# Side-chain swaps in a minibinder against a 2OG-Fe(II) oxygenase

Target, a 2OG-Fe(II) oxygenase from Pseudonocardiaceae (possibly a single domain): MTVVILHEVAEFLGERRRSDVLQLLSSPSLEWERSDRLGRTTFGRMWQLANSAMHKRPEMIQLSTLMASVVYDEMRRYMPALLPDSANLIPQVFPVRMEGNAEEPPAQWAHKDEARGRHPLATSLYYAEVENVTGGALALHDSSGEVCTRVHPVADQLVAIAGDQVHSVEPLTTGKRITVVTNFYHT

Starting minibinder: SEFTKEEAVKAFKEYYELYGEAFKGIFGKSLDRLYKIAERLEKNEEDTEKSLKELQEFLDAVGINVN

Modelled complex:
């Protein structure tokens, strides 16, 4: 039996800070592109930041600072085995938008997040916006490749998992889902 | 494509200027260590392959790519 390391927090930021996150993400200085055109694990009407220059925008600096701090504190408190020490940690923060669609539902194949073939120590998804959704669950896969846990989107929820956890996003047929991913890598 | 030494040093120092103070409380030691690596690369080319790889791995991890 494979044990999945999963931590779920409802109402993680509260309405005021969630609204601030959404305001940052709505800035016209941020450019987005369809990530399904990258030929990787993403499909359908899924959007990510257009290029790495977006991380120089004040809005992204503010978002990254907030999310890295609050997620680090949460994981240190409840999942200390994943993040034992900050001395060699680097956070990665990026947003993802999924636009529900019956013909081109956004989805993501089973994967681990990675950088140069390395997975993070820990991964988290913050659900900044969840609007009238059908589908779009985060599916965690066991060692046999079968889905063993589903986490359904709920606004203001944080979901934290081990960095080597294989996960997918099931097709979103209706609604809108905006997440902010925070990964922690060992340097 | 991968960052050259000059590109990696420039990109990292720019990141450090933008994020260094904000992350000082939690991730400051990590960033300060990488900053010293970037300075050595800029000034001393003989200790280059491993140090360059560390900066490249950092930049990839934080989502910064070569243009």
């Amino acid at each position: 039996m494979t044990v999945v390391i999963l931590h779920e927090v409802a109402e993680f930021l509260g309405e005021r800070r969630r609204s601030d996150v959404l305001q940052l993400l709505s800035s016209p200085s941020l450019e987005w592109e369809r990530s399904d055109r990258l030929g990787r694990t993403t499909f359908g009407r899924m959007w990510q930041l257009a290029n790495s220059a977006m991380h120089k925008r004040p809005e992204m600096i503010q978002l990254s600072t907030l999310m890295a701090s609050v997620v680090y504190d949460e994981m240190r408190r409840y999942m200390p085995a994943l993040l034992p020490d900050s001395a060699n940690l680097i956070p990665q923060v990026f947003p993802v938008r999924m636009e529900g669609n019956a013909e081109e539902p956004p989805a993501q194949w089973a994967h681990k997040d990675e950088a140069r073939g390395r997975h993070p120590l820990a991964t988290s998804l913050y659900y900044a916006e969840v609007e009238n959704v059908t589908g779009g669950a985060l599916a965690l896969h066991d060692s046999s490749g079968e889905v063993c846990t589903r986490v359904h989107p709920v606004a203001d929820q944080l979901v934290a998992i081990a960095g080597d956890q294989v996960h997918s996003v099931e097709p979103l047929t209706t609604g809108k889902r905006i997440t902010v991913v925070t990964n922690f890598y060992h340097t | 494509s991968e960052f050259t030494k000059e590109e990696a040093v420039k990109a990292f120092k720019e990141y450090y200027e933008l994020y260094g103070e904000a992350f000082k409380g939690i991730f400051g030691k990590s960033l300060d260590r990488l900053y010293k690596i970037a300075e050595r690369l800029e000034k001393n080319e003989e200790d280059t392959e491993k140090s360059l790889k560390e900066l490249q791995e950092f930049l990839d991890a934080v989502g910064i790519n070569v243009n």

All structures and outcomes here are computed predictions, and none is an experimental measurement.

## The rim and the first helix

Q: In trial 1, could the binder swaps Q56E/N65L boost affinity for the target?

A: No, predicted binding stays about level. On the binder's second helix, Q56 only grazes target R116, whereas the negatively charged E56 rests against it and forms a salt bridge. Loop position 65 brushes target S52 either way. The new bridge brings no evident net gain, and the starting design remains the current lead.

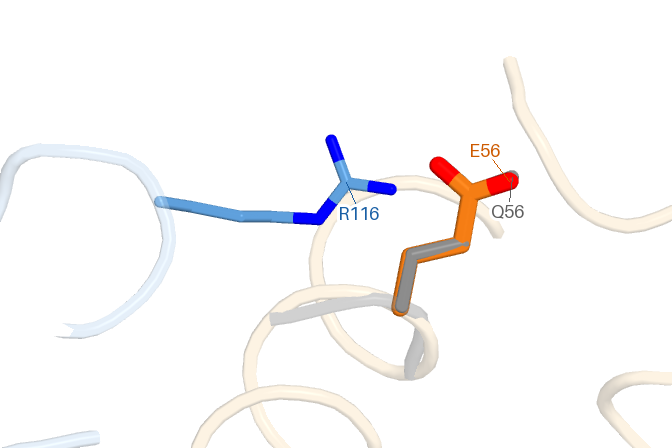
Q56E beside target R116, with the old side chain gray, the new one orange and target residues blue. Dashes in these pictures mark polar contacts in a single prediction; a bond that most other predictions lack is treated as absent in the text.

Q: Does trial 2, E14D/A22P, bring about stronger binding than the current lead's?

A: Yes, stronger binding is predicted. Both swaps lie in the first helix. The shorter D14 gives up E14's packing and salt bridge with target K56, while P22, like alanine, sits against target T65. Proline's ring may offer a better nonpolar fit, but neither swap is tested alone. Both carry forward.

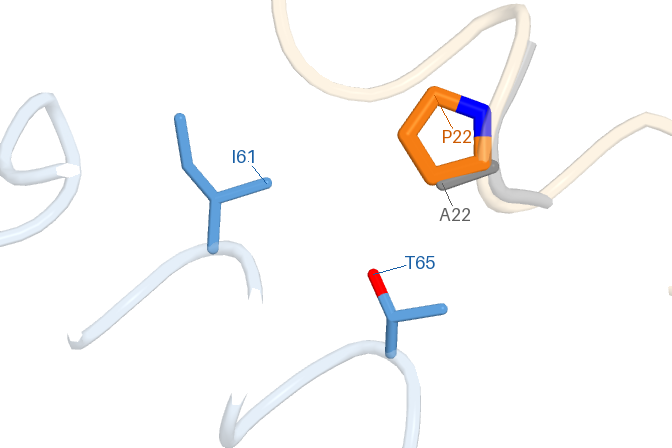
A22P with target I61 and T65.

Q: How is binding affected by Q56E/L59R in trial 3?

A: Positively, the prediction says. This time E56 makes no lasting target contact, and R59 replaces an unengaged second-helix leucine with a positive charge near the equally positive target R116. Binder E57 gains packing against target R118, while binder D60 loses a hydrogen bond to the backbone of target R116. These contacts do not readily explain the gain. Both swaps join the current lead.

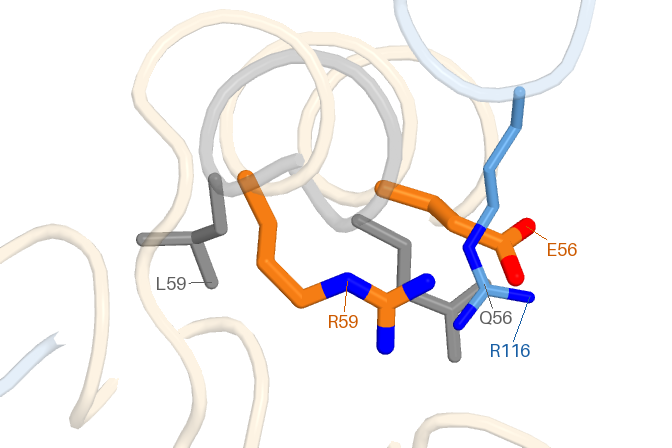
Q56E and L59R with target R116.

Q: With G63E/N65L in trial 4, does the binder become less sticky toward the target?

A: No, it is modelled as about equally sticky. In the binder's tail, E63 leans on target S52, which glycine only skimmed, and position 65 shifts its faint contact from target S52 to R116. Binder E57 gains a salt bridge to target R118, and binder A61 a backbone hydrogen bond to target Q92. The added contacts yield no clear benefit, and neither swap is kept.

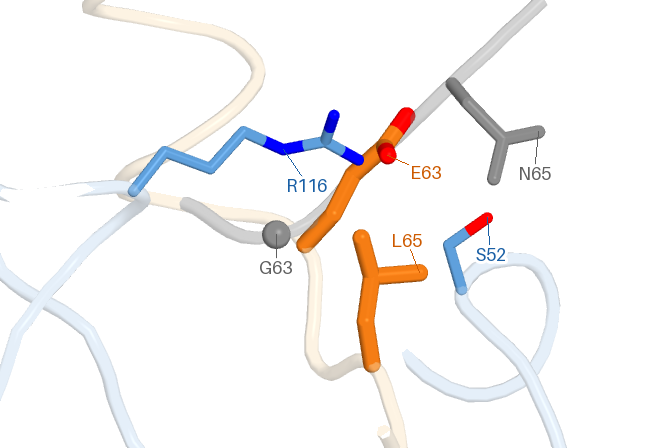
G63E and N65L with target S52 and R116.

## The hydrophobic face and its neighbours

Q: How does Y19L/E57K, trial 5, rate as a modification?

A: Very harmful to predicted binding, with no reliable placement on the target. Binder Y19 had packed against target H55 and I61 and hydrogen-bonded to the H55 backbone, which leucine's side chain cannot do. K57 puts a positive charge where glutamate met target R118. Either swap could be responsible, and both are dropped.

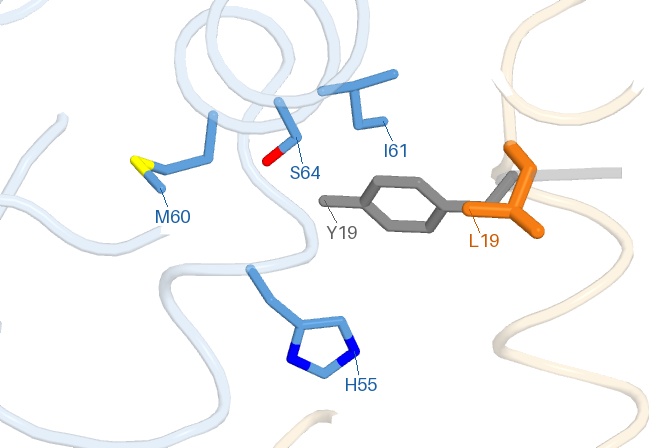
Y19L, laid onto the earlier design's pose, with target H55, M60, I61 and S64.

Q: Is F27Y/E57D, trial 6, bad news for binding?

A: No, the predicted news is neutral. Binder F27, on the first helix, nestles among target A68, Y72, L89, P91 and F184. Tyrosine keeps all but Y72 and adds a hydrogen bond to the A68 backbone. Binder D57 still lies against target R118 but loses its backbone hydrogen bond. Preserving both ring and charge may explain the tolerance. The current lead stands.

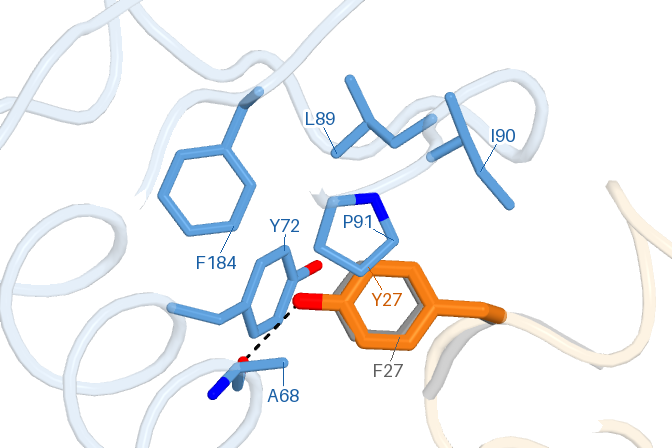
F27Y among target A68, Y72, L89, P91 and F184.

Q: Could L18F/F27M, trial 7, boost affinity?

A: No, predicted binding falls sharply, and the binder's position becomes uncertain. On the first helix, L18 had rested against target K56 and I61, where phenylalanine may be too bulky. M27 stays nonpolar but lacks the flat ring that filled the patch around target P91 and F184. Shape may matter as much as hydrophobicity. Neither swap is kept.

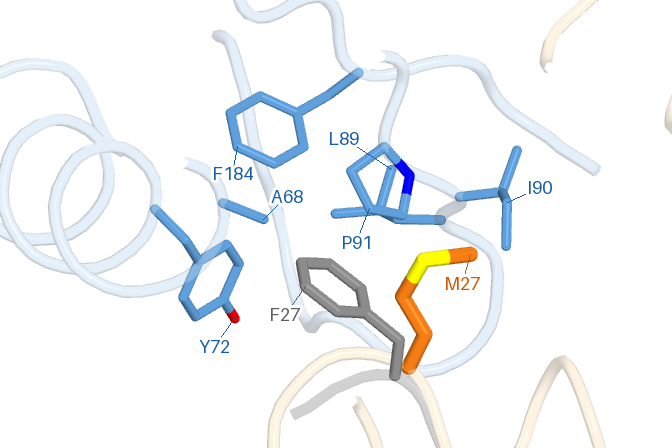
F27M, laid onto the earlier design's pose, with target A68, Y72, L89, P91 and F184.

Q: Does trial 8, P22Y/F58T, give stronger binding than the current lead's?

A: No, modelled binding weakens greatly, and no dependable complex emerges. Tyrosine may crowd the spot where binder P22 meets target I61 and T65. On the second helix, small, polar threonine probably cannot cover target I90 as F58 does. The two effects cannot be separated, and the pair is discarded.

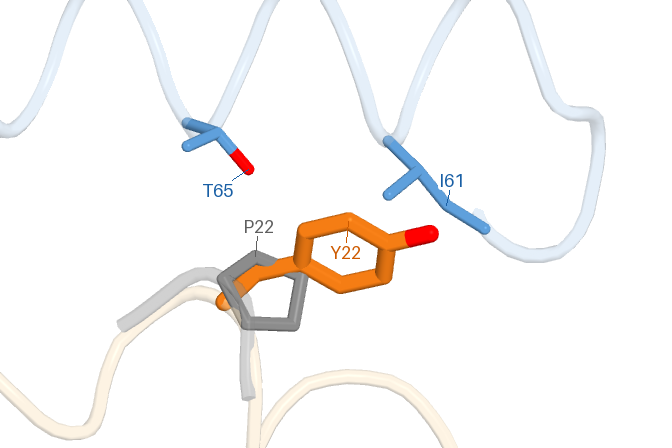
P22Y with target I61 and T65.

## Around the target's C-terminal end

Q: How is binding affected by D60I/A61D in trial 9?

A: Very negatively in the prediction, which finds no convincing fit. Binder D60 had packed against target A115 and R116, forming a salt bridge with the latter that isoleucine cannot make. Binder A61 had tucked its methyl group against target Y185, where burying aspartate's charge could be costly. The current lead is unchanged.

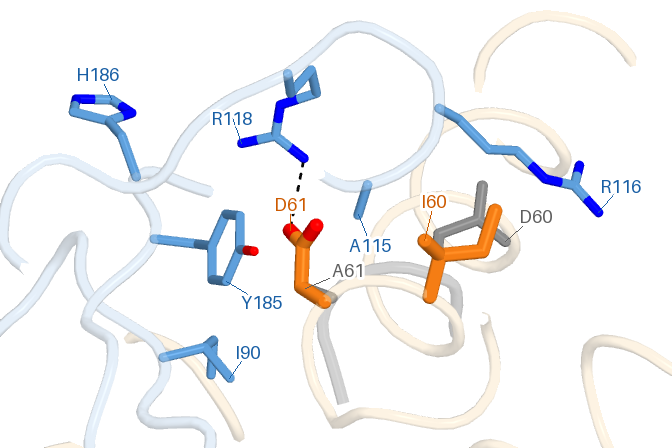
D60I and A61D with target I90, A115, R116 and Y185.

Q: With R33Y/N65H in trial 10, does the binder become less sticky?

A: Yes, it is predicted to be far less sticky, with no settled position. Binder R33, on the first helix, had hydrogen-bonded to both backbone and side chain of target T187, an arrangement tyrosine is unlikely to reproduce. Binder N65 only brushed target S52, so R33Y is the likelier cause, though it is not isolated. Both are dropped.

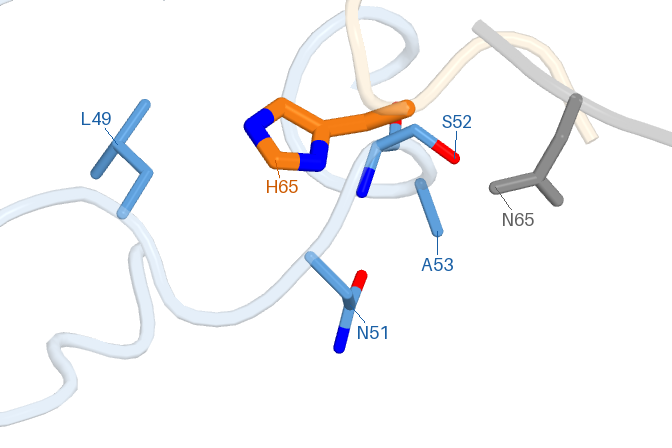
N65H, laid onto the earlier design's pose, with target L49, N51, S52 and A53.

Q: How does P22A/A61E, trial 11, rate as a modification?

A: Very harmful to expected binding, leaving no trustworthy complex. P22A restores the starting alanine beside target T65, while A61E brings a long acid to the spot against target Y185. Alanine at 22 allowed an interface in the starting design, so suspicion falls on E61, echoing trial 9. Neither carries forward.

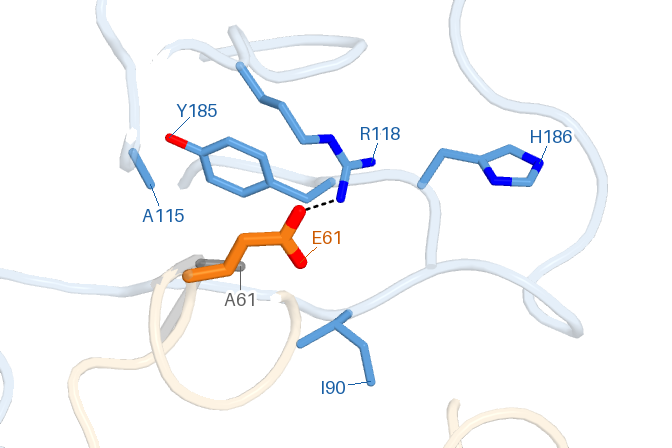
A61E with target I90, A115, R118, Y185 and H186.

## The aromatic anchor and the polar contacts

Q: Is F27H/R33K, trial 12, bad news for binding?

A: Yes, predicted binding suffers badly, and the binder cannot be placed with confidence. Histidine brings a smaller, more polar ring to the patch around target L89 and F184. Lysine keeps R33's charge but lacks its branched set of hydrogen-bond donors for target T187. Either resemblance may be too loose, and the pair is rejected.

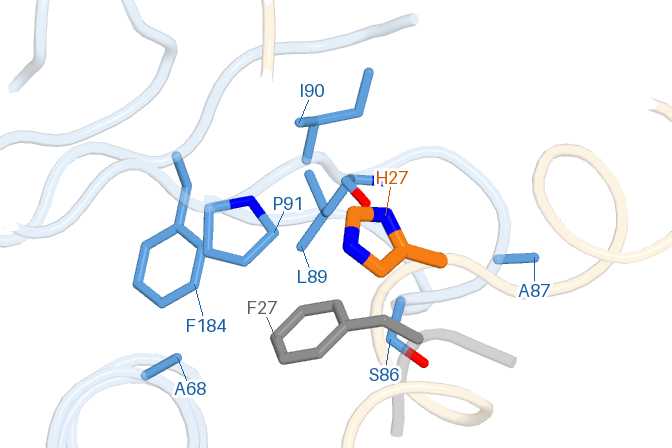
F27H with target A68, L89, I90, P91 and F184.

Q: Could F27E/D60V, trial 13, boost affinity?

A: No, computed binding drops steeply, with no clear bound arrangement. E27 puts a charge where phenylalanine met largely nonpolar target residues, and V60 removes the charge that paired with target R116. Both plausibly mismatch their surroundings, and the current lead stays.

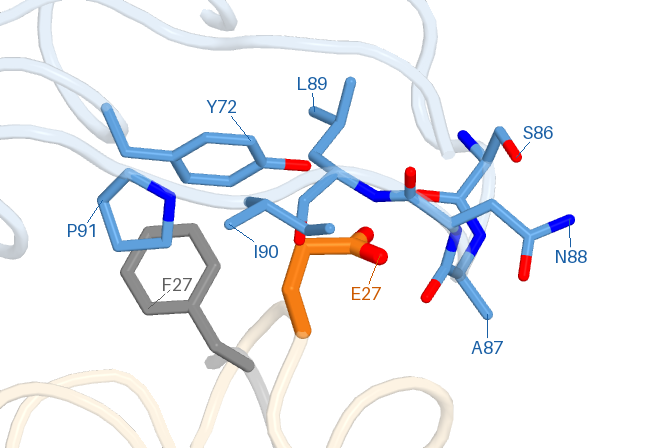
F27E with target Y72, L89, I90 and P91.

Q: Does trial 14, R33Q/E57D, bring about stronger binding than the current lead's?

A: No, predicted binding is much weaker, and no reliable complex forms. Glutamine is neutral and shorter than arginine, so it may not reach target T187. E57D shortens the acid beside target R118, but was tolerated alongside F27Y in trial 6. That points toward R33Q without proving it. Neither is kept.

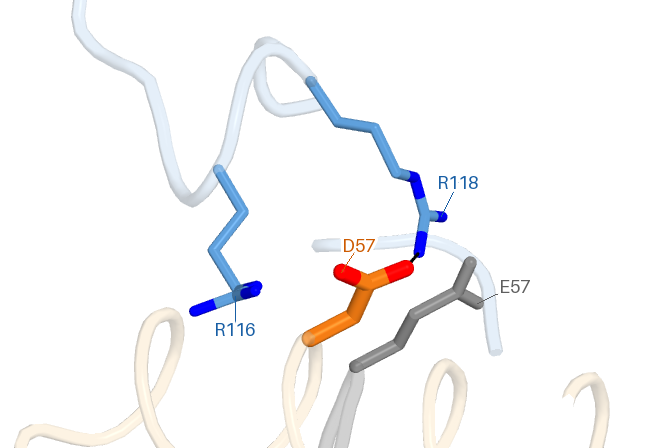
E57D with target R116 and R118.

## The end of the second helix and partner sites

Q: How is binding affected by F27Y/R59E in trial 15?

A: Very negatively, by prediction, with the binder's placement unresolved. Y27 fitted the hydrophobic patch in trial 6, which casts suspicion on R59E. Yet an acid near target R116 should be more welcome than arginine, so the contacts do not explain this result. The pair is set aside.

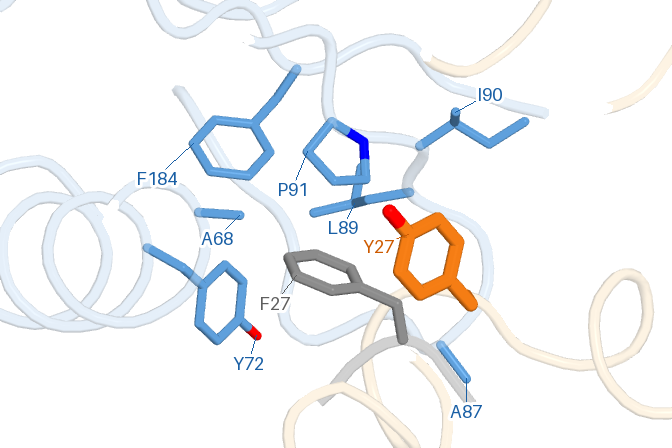
F27Y with target A68, Y72, L89, P91 and F184.

Q: With R59Q/I64Q in trial 16, does the binder become less sticky?

A: Yes, much less sticky in the model. Q59 removes the like-charge pairing with target R116 but finds no stable partner. In the binder's tail, I64 had rested on target H55, whereas Q64 merely grazes target R116. Lost nonpolar packing may contribute, as may losing R59. Both swaps are dropped.

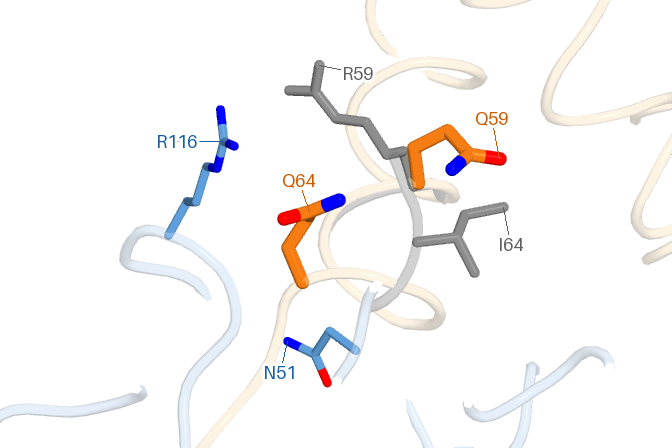
R59Q and I64Q, with the old binder laid onto the new pose, near target N51 and R116.

Q: How does Y19V/V62M, trial 17, rate as a modification?

A: Very harmful to predicted binding, with no credible docked structure. Valine lacks the ring and hydroxyl that binder Y19 offers target H55 and I61. Binder V62 lightly touches target I90, P91 and Q92, where the longer methionine might crowd. Trial 5 also implicates Y19, though neither trial isolates it. The current lead holds.

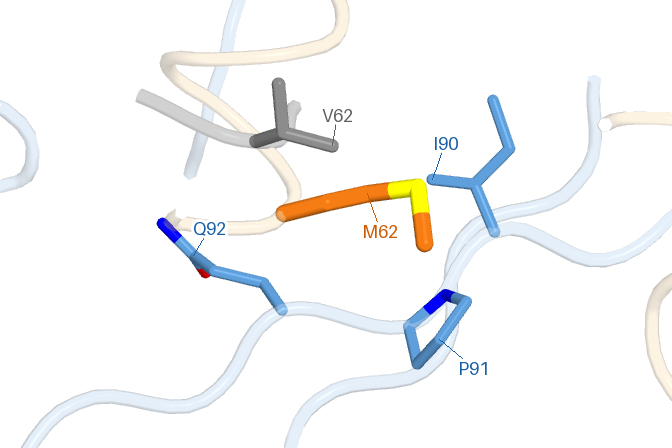
V62M with target I90, P91 and Q92.

## The whole interface

The best design comes from trial 3, carries E14D/A22P/Q56E/L59R, and is predicted to bind far better than the start: SEFTKEEAVKAFKDYYELYGEPFKGIFGKSLDRLYKIAERLEKNEEDTEKSLKELEEFRDAVGINVN

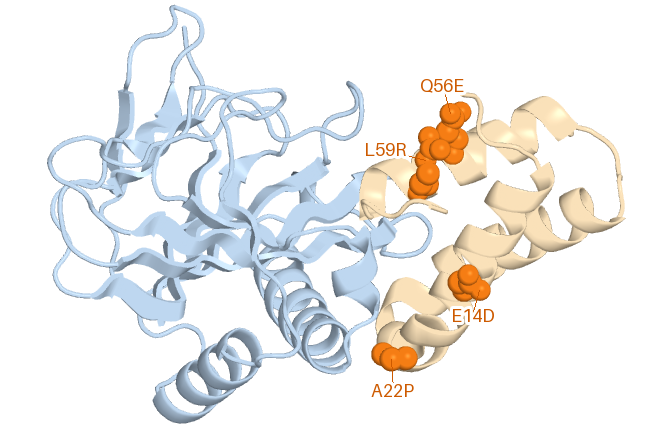
The final complex, with the target pale blue, the binder pale orange and side chains that differ from the start as orange spheres.

The predictions favor a binder with a largely nonpolar face. Its L18, Y19, P22, F23 and I26 cover the target's helical stretch from H55 to Y72, and its L31 and F58 cover target I90. Binder position 27 appears to want phenylalanine or possibly tyrosine.

Among polar contacts, they favor binder Y19 at the backbone of target H55, R33 at target T187, and acids at 57 and 60 facing target R118 and R116. Binder S30, never swapped, hydrogen-bonds along the target backbone from S86 to L89. A small residue at binder position 61, a nonpolar one at 64 and the unexplained R59 also seem worth keeping.

Because the swaps come in pairs, each single-position preference is an inference. Within that limit, the predictions favor avoiding acids at 61, histidine or non-aromatic residues at 27, replacements for Y19 or R33, and large size changes on the nonpolar face.